Client: The target is inorganic pyrophosphatase from Pseudomonadota: MSFAKVPAGKDAPNDIYVIVENPAKTPNTKYEVDKDMDCLIVDRFAPTMLSFPAHYGYINKTLGGDGDPVDAFVLTDINVVPGAVIRCKPIGMLVTEDESGMDEKLICVPHEKLDRRSAKFNDLDDVDDLFKAQLEHFYKHYKDLEEGKWVKISGWGNAAEAKEVIVKGIENYEG

The starting nanobody, numbered sequentially, is: DVQLQASGGGSVQAGGSLRLSCVASQNVSNFKFVGWYRQVPGSQRERVALIIGNYIVYAGSVEGRFTISRDNAKNSIYLQMNNLKPEDSAVYYCRAYKDKHYWGQGTQVTVSS

Computed backbone of the complex, before any changes:
């Protein structure tokens, strides 16, 4: 398995690949792809019992403002394994703030070729209000047991803004 | 390695048009993206227009006035600039990415009111 070879998408920014590091509902373990070893490692055992409310990972061959690849959530009720690469479309984004600053995270659904139910999700307003509330609750609390750390959602962005984050990530990537 | 040669800059009055050209030393169909950027002295380079695969994006300030295109037969990337404004005055650079980023030398565009 090689994560380094995964392109940003089949036709980025509309048609992207997300490498899922942390599947939804996987508590206590935070996985991370180690770029030097080109494998999935356990980054830490989190003290919280909270788990990501959606699949969480990154878009390879992108560079965000923090020096890491662009992060992404994948909204689906279908289970995946850690390290799975999912073909997706972006439909929105959220902005988090923590003790280190601001970060953008995409909100994606599986590509319509994988799941035809995704056809009805095209922009932020198509995201269920309960899911947005679950994300806000998760971020507000998931670092409560970690001293000096906090996260909050400071804003939301539409699909066009999400695509611009991907485009900037591709522009900034040094191959 | 890839060399990019930009040309087509010059002086024009506001409302005028210019066409920038960028000739690549290799087949432009092999690039993952191509684009045009501009820079005024003392500022960072800013994106003007970009082609990624089939996706085209413009800076908001030029949308509707500028058109990026490429011609694979001539190994060229173009920027058609219409309805030029004094704030479009800058050095324009073409850019291409294949395995790393390649930049052309700049071509000066000066728009007088």
């Amino acid at each position: 398995m090689s994560f380094a070879k995964v392109p940003a998408g089949k036709d980025a920014p509309n048609d992207i690949y997300v490498i899922v590091e942390n599947p939804a509902k996987t508590p206590n373990t935070k996985y991370e792809v180690d770029k030097d070893m080109d494998c999935l490692i356990v980054d830490r055992f989190a003290p919280t019992m909270l788990s990501f409310p959606a699949h969480y990972g990154y878009i390879n061959k992108t560079l965000g403002g923090d020096g890491d690849p662009v992060d992404a959530f994948v909204l689906t009720d279908i289970n995946v394994v850690p390290g799975a690469v999912i073909r997706c479309k972006p439909i929105g984004m959220l902005v988090t703030e923590d003790e280190s600053g601001m970060d953008e995270k995409l909100i994606c659904v599986p590509h319509e070729k994988l799941d035809r139910r995704s056809a009805k999700f095209n922009d932020l307003d198509d995201v269920d209000d309960l899911f947005k509330a679950q994300l806000e609750h998760f971020y507000k609390h998931y670092k409560d047991l970690e001293e000096g750390k906090w996260v909050k959602i400071s804003g939301w962005g539409n699909a066009a803004e999400a695509k611009e984050v991907i485009v900037k990530g591709i522009e900034n990537y040094e191959g | 390695d890839v060399q990019l040669q930009a040309s087509g800059g010059g002086s024009v009055q506001a409302g005028g048009s210019l066409r920038l050209s960028c000739v690549a030393s290799q087949n432009v169909s092999n690039f993952k993206f191509v684009g045009w950027y501009r820079q005024v002295p003392g500022s960072q380079r800013e994106r003007v227009a970009l082609i990624i695969g089939n996706y085209i994006v413009y800076a908001g300030s030029v949308e509707g006035r500028f058109t990026i295109s490429r011609d694979n037969a001539k190994n060229s990337i173009y920027l058609q600039m219409n309805n030029l404004k004094p704030e479009d005055s800058a050095v324009y650079y073409c850019r291409a990415y294949k395995d790393k980023h390649y930049w052309g030398q700049g071509t000066q565009v000066t728009v007088s009111s």

Consultant: Every structure and binding outcome here is computed rather than measured.

Client: The binder's Tyr55, in CDR2, rests against the target's Pro13, Asn14 and Val167. Does editing Tyr55 to Phe weaken or strengthen the association?

Consultant: It weakens it greatly in the prediction, leaving no reliable pose. Only the hydroxyl is removed, so it probably matters, although no hydrogen bond from it is apparent.

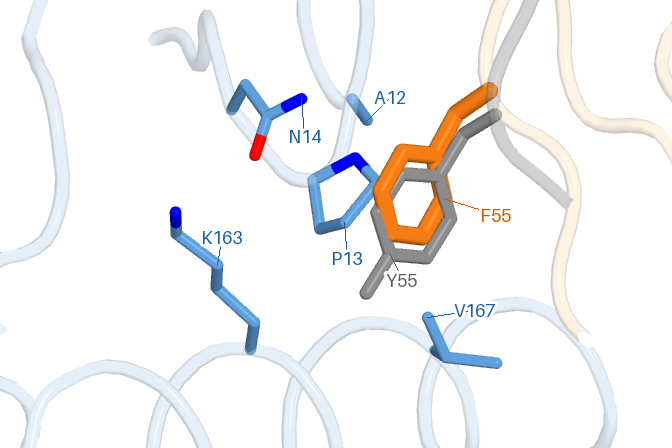
Tyr55 to Phe near target Pro13, Asn14 and Val167, with the old side chain gray, the new one orange and target residues blue. Dashes in these pictures mark polar contacts in a single prediction; only those that persist from model to model count as bonds in the text.

Client: Tyr97, in CDR3, grazes the target's Tyr173 and Gly175. Is Tyr97 to Lys an upgrade?

Consultant: Yes, a predicted upgrade, and it is kept. Lysine hydrogen-bonds to the backbone of both residues. Its flexible, charged side chain seems to suit this acidic tail, outweighing lost packing of binder Leu50 on Glu171 and Ile52 on Ile170.

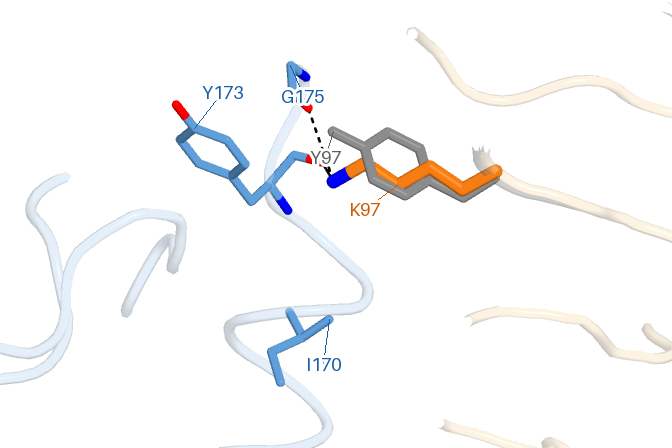
Tyr97 to Lys beside target Ile170, Tyr173 and Gly175.

Client: Asn54, in CDR2, only brushes the target's Asp11. If I edit Asn54 to Ser, does binding go down?

Consultant: No, predicted binding goes up, so serine stays. Both its backbone and side chain hydrogen-bond to Asp11, probably because the shorter residue fits closer. Binder Leu50 regains its packing on Glu171, while Tyr37 loses its own.

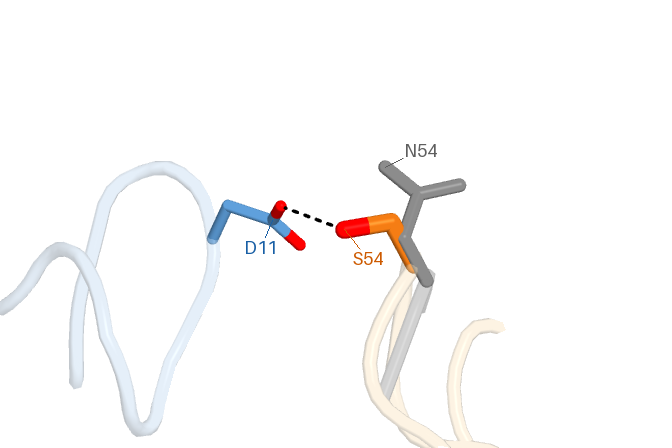
Asn54 to Ser beside target Asp11.

Client: Arg95, in CDR3, hydrogen-bonds to the backbone of target Glu171. Is the Arg95 to Tyr mutant better, worse or tied?

Consultant: Far worse in the model, with no dependable placement on the target. Tyrosine likely cannot replace arginine's reach and positive charge in this acidic region.

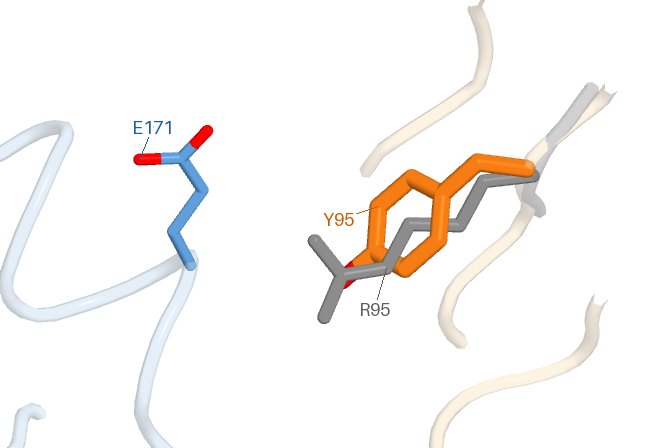
Arg95 to Tyr near target Glu171, with the mutant overlaid on the earlier pose.

Client: Binder Phe33 packs against target Ile170 and Glu171, Leu50 against Glu171 and Ile52 against Val167, while Ser54 bonds to Asp11. After Phe33 to Ile, Leu50 to Phe, Ile52 to Val and Ser54 to Gln together, does binding drop?

Consultant: Yes, it is predicted to drop sharply, and no convincing complex forms. The combination may disrupt both helix packing and the Asp11 bonds, but no single edit can be blamed.

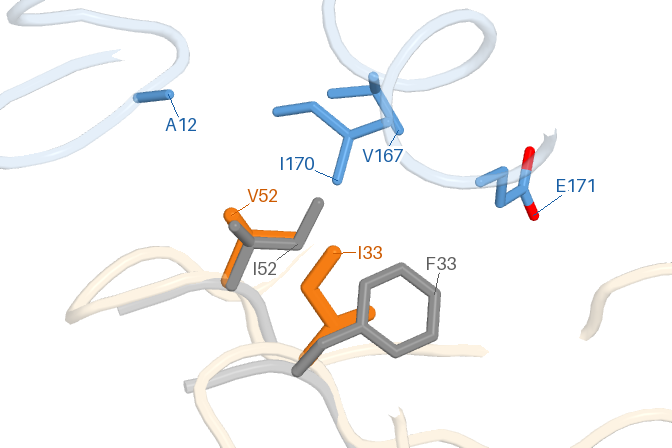
Ile52 to Val and Phe33 to Ile near target Ala12, Val167, Ile170 and Glu171, overlaid on the earlier pose.

Client: Val57, in CDR2, lightly touches the target's Glu164 and Val167. Does Val57 to Tyr weaken or strengthen the association?

Consultant: It weakens the modelled association greatly. Tyrosine merely skims Glu164. Binder Tyr37 gains packing and Arg95 a salt bridge with Glu171, but Leu50 loses Glu171 and Tyr55 loses Asn14. The bulky ring may shift the whole fit.

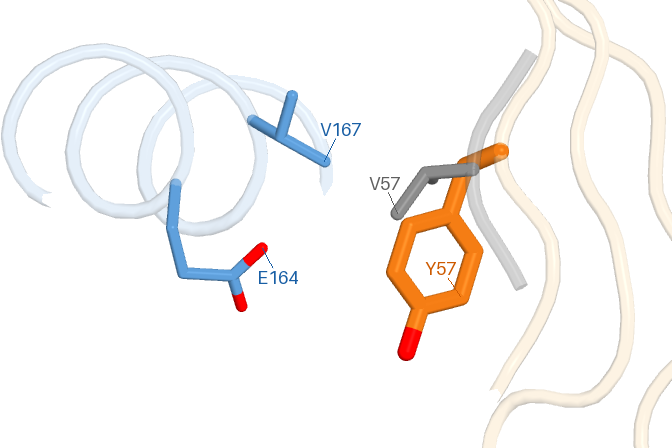
Val57 to Tyr beside target Glu164 and Val167.

Client: Binder Lys97 bonds to the backbone of target Tyr173 and Gly175. Is Lys97 to Tyr an upgrade now that Ser54 is present?

Consultant: No, a predicted downgrade. The bonds give way to glancing contact, supporting the idea that the tail favors lysine's amino group over a ring.

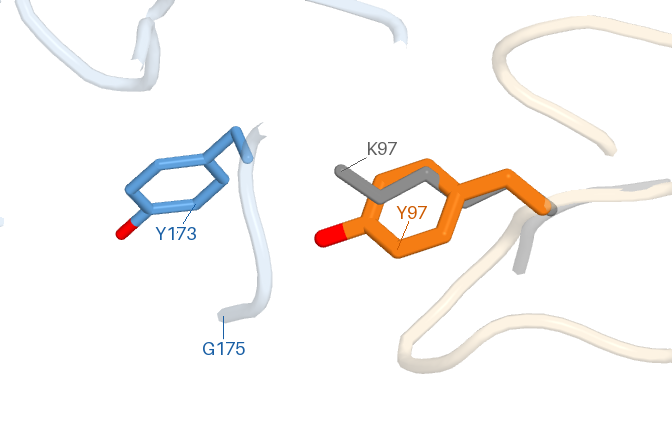
Lys97 to Tyr beside target Tyr173 and Gly175.

Client: Neither Asn30 in CDR1 nor Lys100 in CDR3 touches the target consistently. If I introduce Asn30 to Thr and Lys100 to Gly, does binding go down?

Consultant: No, computed binding rises, and both edits join the best design so far. Neither new residue makes steady contact, but binder Lys97 adds a hydrogen bond to the backbone of Glu174. The effect may be indirect, through loop shape, and I cannot separate the two edits.

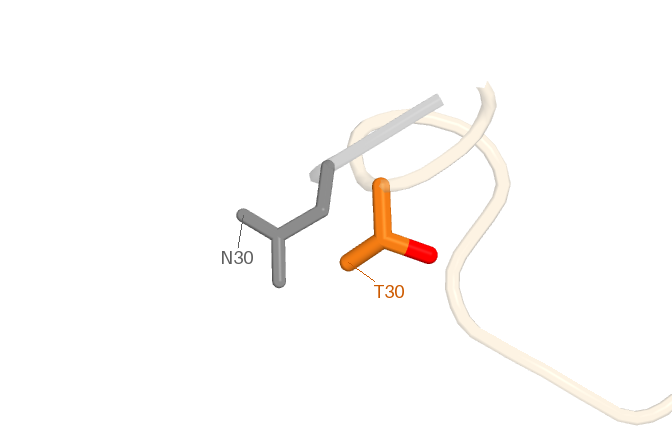
Asn30 to Thr, with no target residue close enough to draw.

Client: Binder Tyr55 still lies against target Pro13, Asn14 and Val167. Would you tag Tyr55 to Leu better, worse or tied?

Consultant: Much worse, with no trustworthy pose predicted. Since phenylalanine also fails here, hydrophobic bulk alone seems insufficient, and the site may need both ring and hydroxyl.

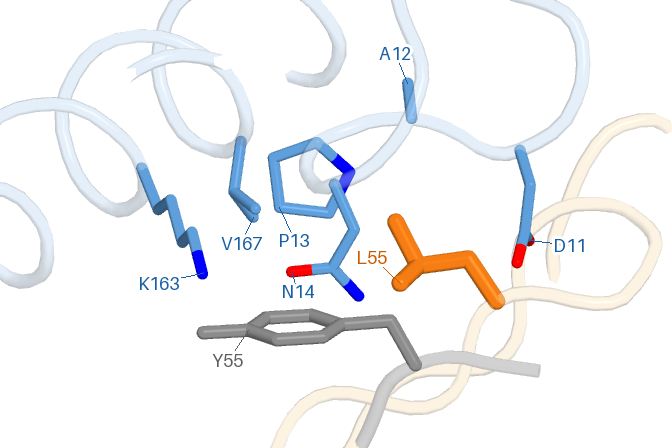
Tyr55 to Leu near target Pro13, Asn14 and Val167.

Client: Binder Ser54 holds target Asp11 through backbone and side chain. After Ser54 to Pro, does binding fall?

Consultant: Yes, it falls steeply in the prediction. Proline only leans on Asp11. It has neither a backbone NH nor a hydroxyl to donate, which likely explains the loss.

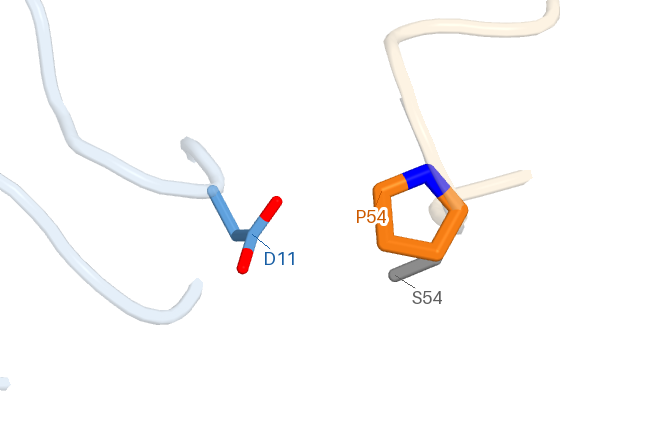
Ser54 to Pro beside target Asp11.

Client: Gly53, in CDR2, just reaches the target's Asp11. Does Gly53 to Pro weaken or strengthen the association?

Consultant: It is expected to weaken it greatly. Proline makes no steady contact, and neighboring Ser54 loses its backbone bond to Asp11. The turn probably needs a shape that glycine allows and proline resists.

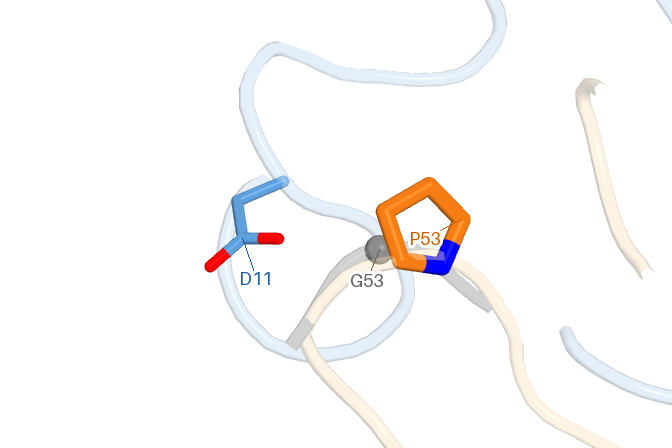
Gly53 to Pro near target Asp11.

Client: Binder Lys32 has no steady contact, Leu50 packs against target Glu171, Ile52 meets Val167 and Ile170, and Val57 grazes Glu164 and Val167. Is combining Lys32 to Val, Leu50 to Ile, Ile52 to Leu and Val57 to Ala an upgrade?

Consultant: Yes, a modelled upgrade, and all four carry forward. Val32 brushes Ile170, Ile50 packs against Val167 and Glu171, Leu52 spans Ala12 and Ile170, and Ala57 has no steady contact. These aliphatic shapes may fit better between the target's loop and helix, though the credit belongs to the set.

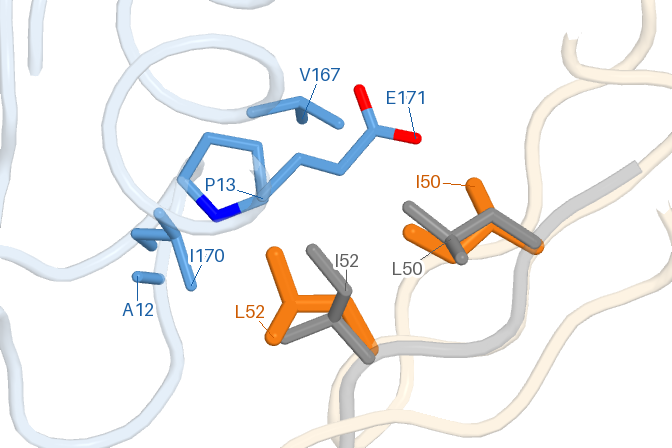
Ile52 to Leu and Leu50 to Ile among target Ala12, Pro13, Val167, Ile170 and Glu171.

Client: Binder Ser54 retains its hydrogen bonds to target Asp11. If I edit Ser54 to Arg, does binding go down?

Consultant: Yes, predicted binding drops. Arginine packs against Asp11 without those bonds, and no salt bridge appears. Close hydrogen-bond geometry seems to count for more here than opposite charge.

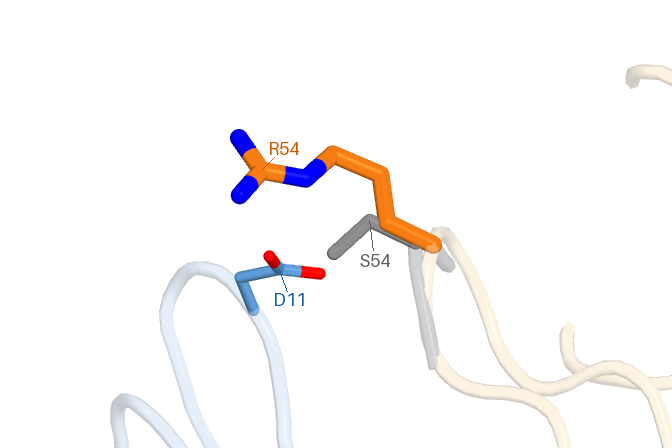
Ser54 to Arg beside target Asp11.

Client: Binder Lys97 now bonds to the backbone of target Tyr173, Glu174 and Gly175. Is Lys97 to Gln better, worse or tied?

Consultant: Worse, by prediction. Glutamine just grazes Tyr173. It can donate hydrogen bonds, but like tyrosine it is neutral, and it probably lacks the charge and reach to hold the tail.

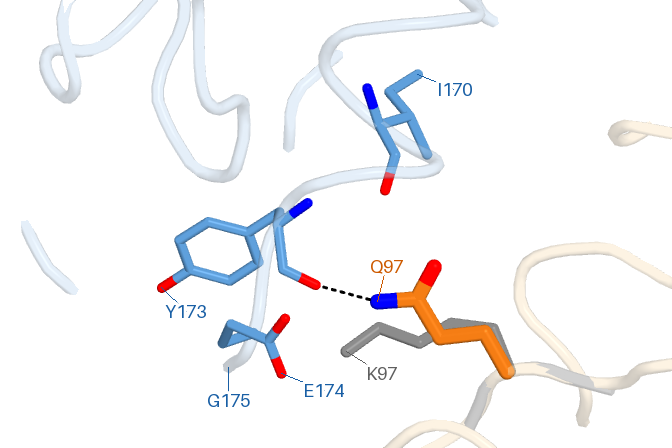
Lys97 to Gln near target Tyr173, Glu174 and Gly175.

Client: Binder Leu52 sits against target Ala12 and Ile170. After Leu52 to His, does binding decline?

Consultant: Yes, the computed decline is large. Histidine keeps that packing and hydrogen-bonds to the backbone of Ala12, while binder Tyr55 gains contact with Lys163. These contacts don't explain the loss, though burying a polar ring among nonpolar residues may be costly.

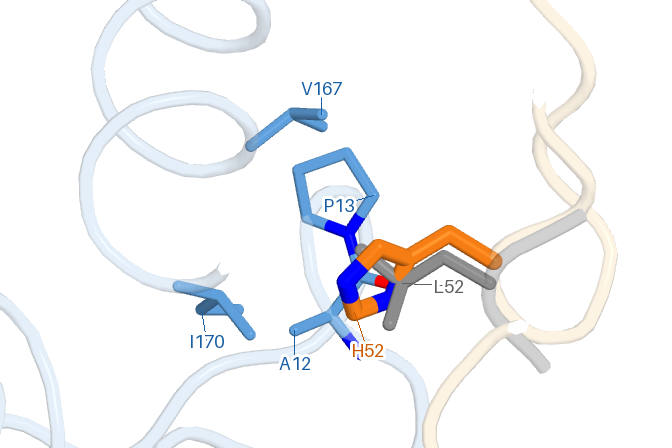
Leu52 to His among target Ala12, Pro13, Val167 and Ile170.

Client: Which design is best overall?

Consultant: The one carrying Asn30 to Thr, Lys32 to Val, Leu50 to Ile, Ile52 to Leu, Asn54 to Ser, Val57 to Ala, Tyr97 to Lys and Lys100 to Gly. It is predicted to bind far better than the start, with a confidently modelled interface.

Its sequence is: DVQLQASGGGSVQAGGSLRLSCVASQNVSTFVFVGWYRQVPGSQRERVAIILGSYIAYAGSVEGRFTISRDNAKNSIYLQMNNLKPEDSAVYYCRAKKDGHYWGQGTQVTVSS

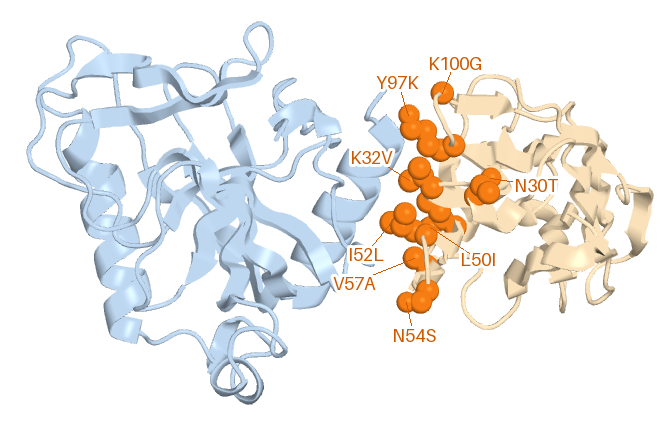
The final complex, with the target pale blue, the binder pale orange and side chains that differ from the start as orange spheres.

Client: What does this target want from a binder?

Consultant: The predictions favor nonpolar packing surrounded by well-placed polar groups. Binder Phe33, Ile50 and Leu52 cover the target's helix at Val167, Ile170 and Glu171 and reach Ala12, while tyrosine specifically is preferred at 55, against Pro13 and Val167. Target Asp11 favors a small donor, Ser54, following a flexible Gly53.

The acidic helix and tail favor long, positive side chains: binder Arg95 at the backbone of Glu171, and Lys97 along that of Tyr173 to Gly175. Framework Arg47 forms salt bridges with Glu164 and Glu171, Tyr37 hydrogen-bonds to Glu171, and CDR3 His101 bonds to the backbone of Tyr173, though these binder residues go untested.

The predictions argue against proline at binder positions 53 or 54, arginine at 54, histidine at 52, phenylalanine or leucine at 55, a bulky ring at 57, and neutral replacements at 95 or 97.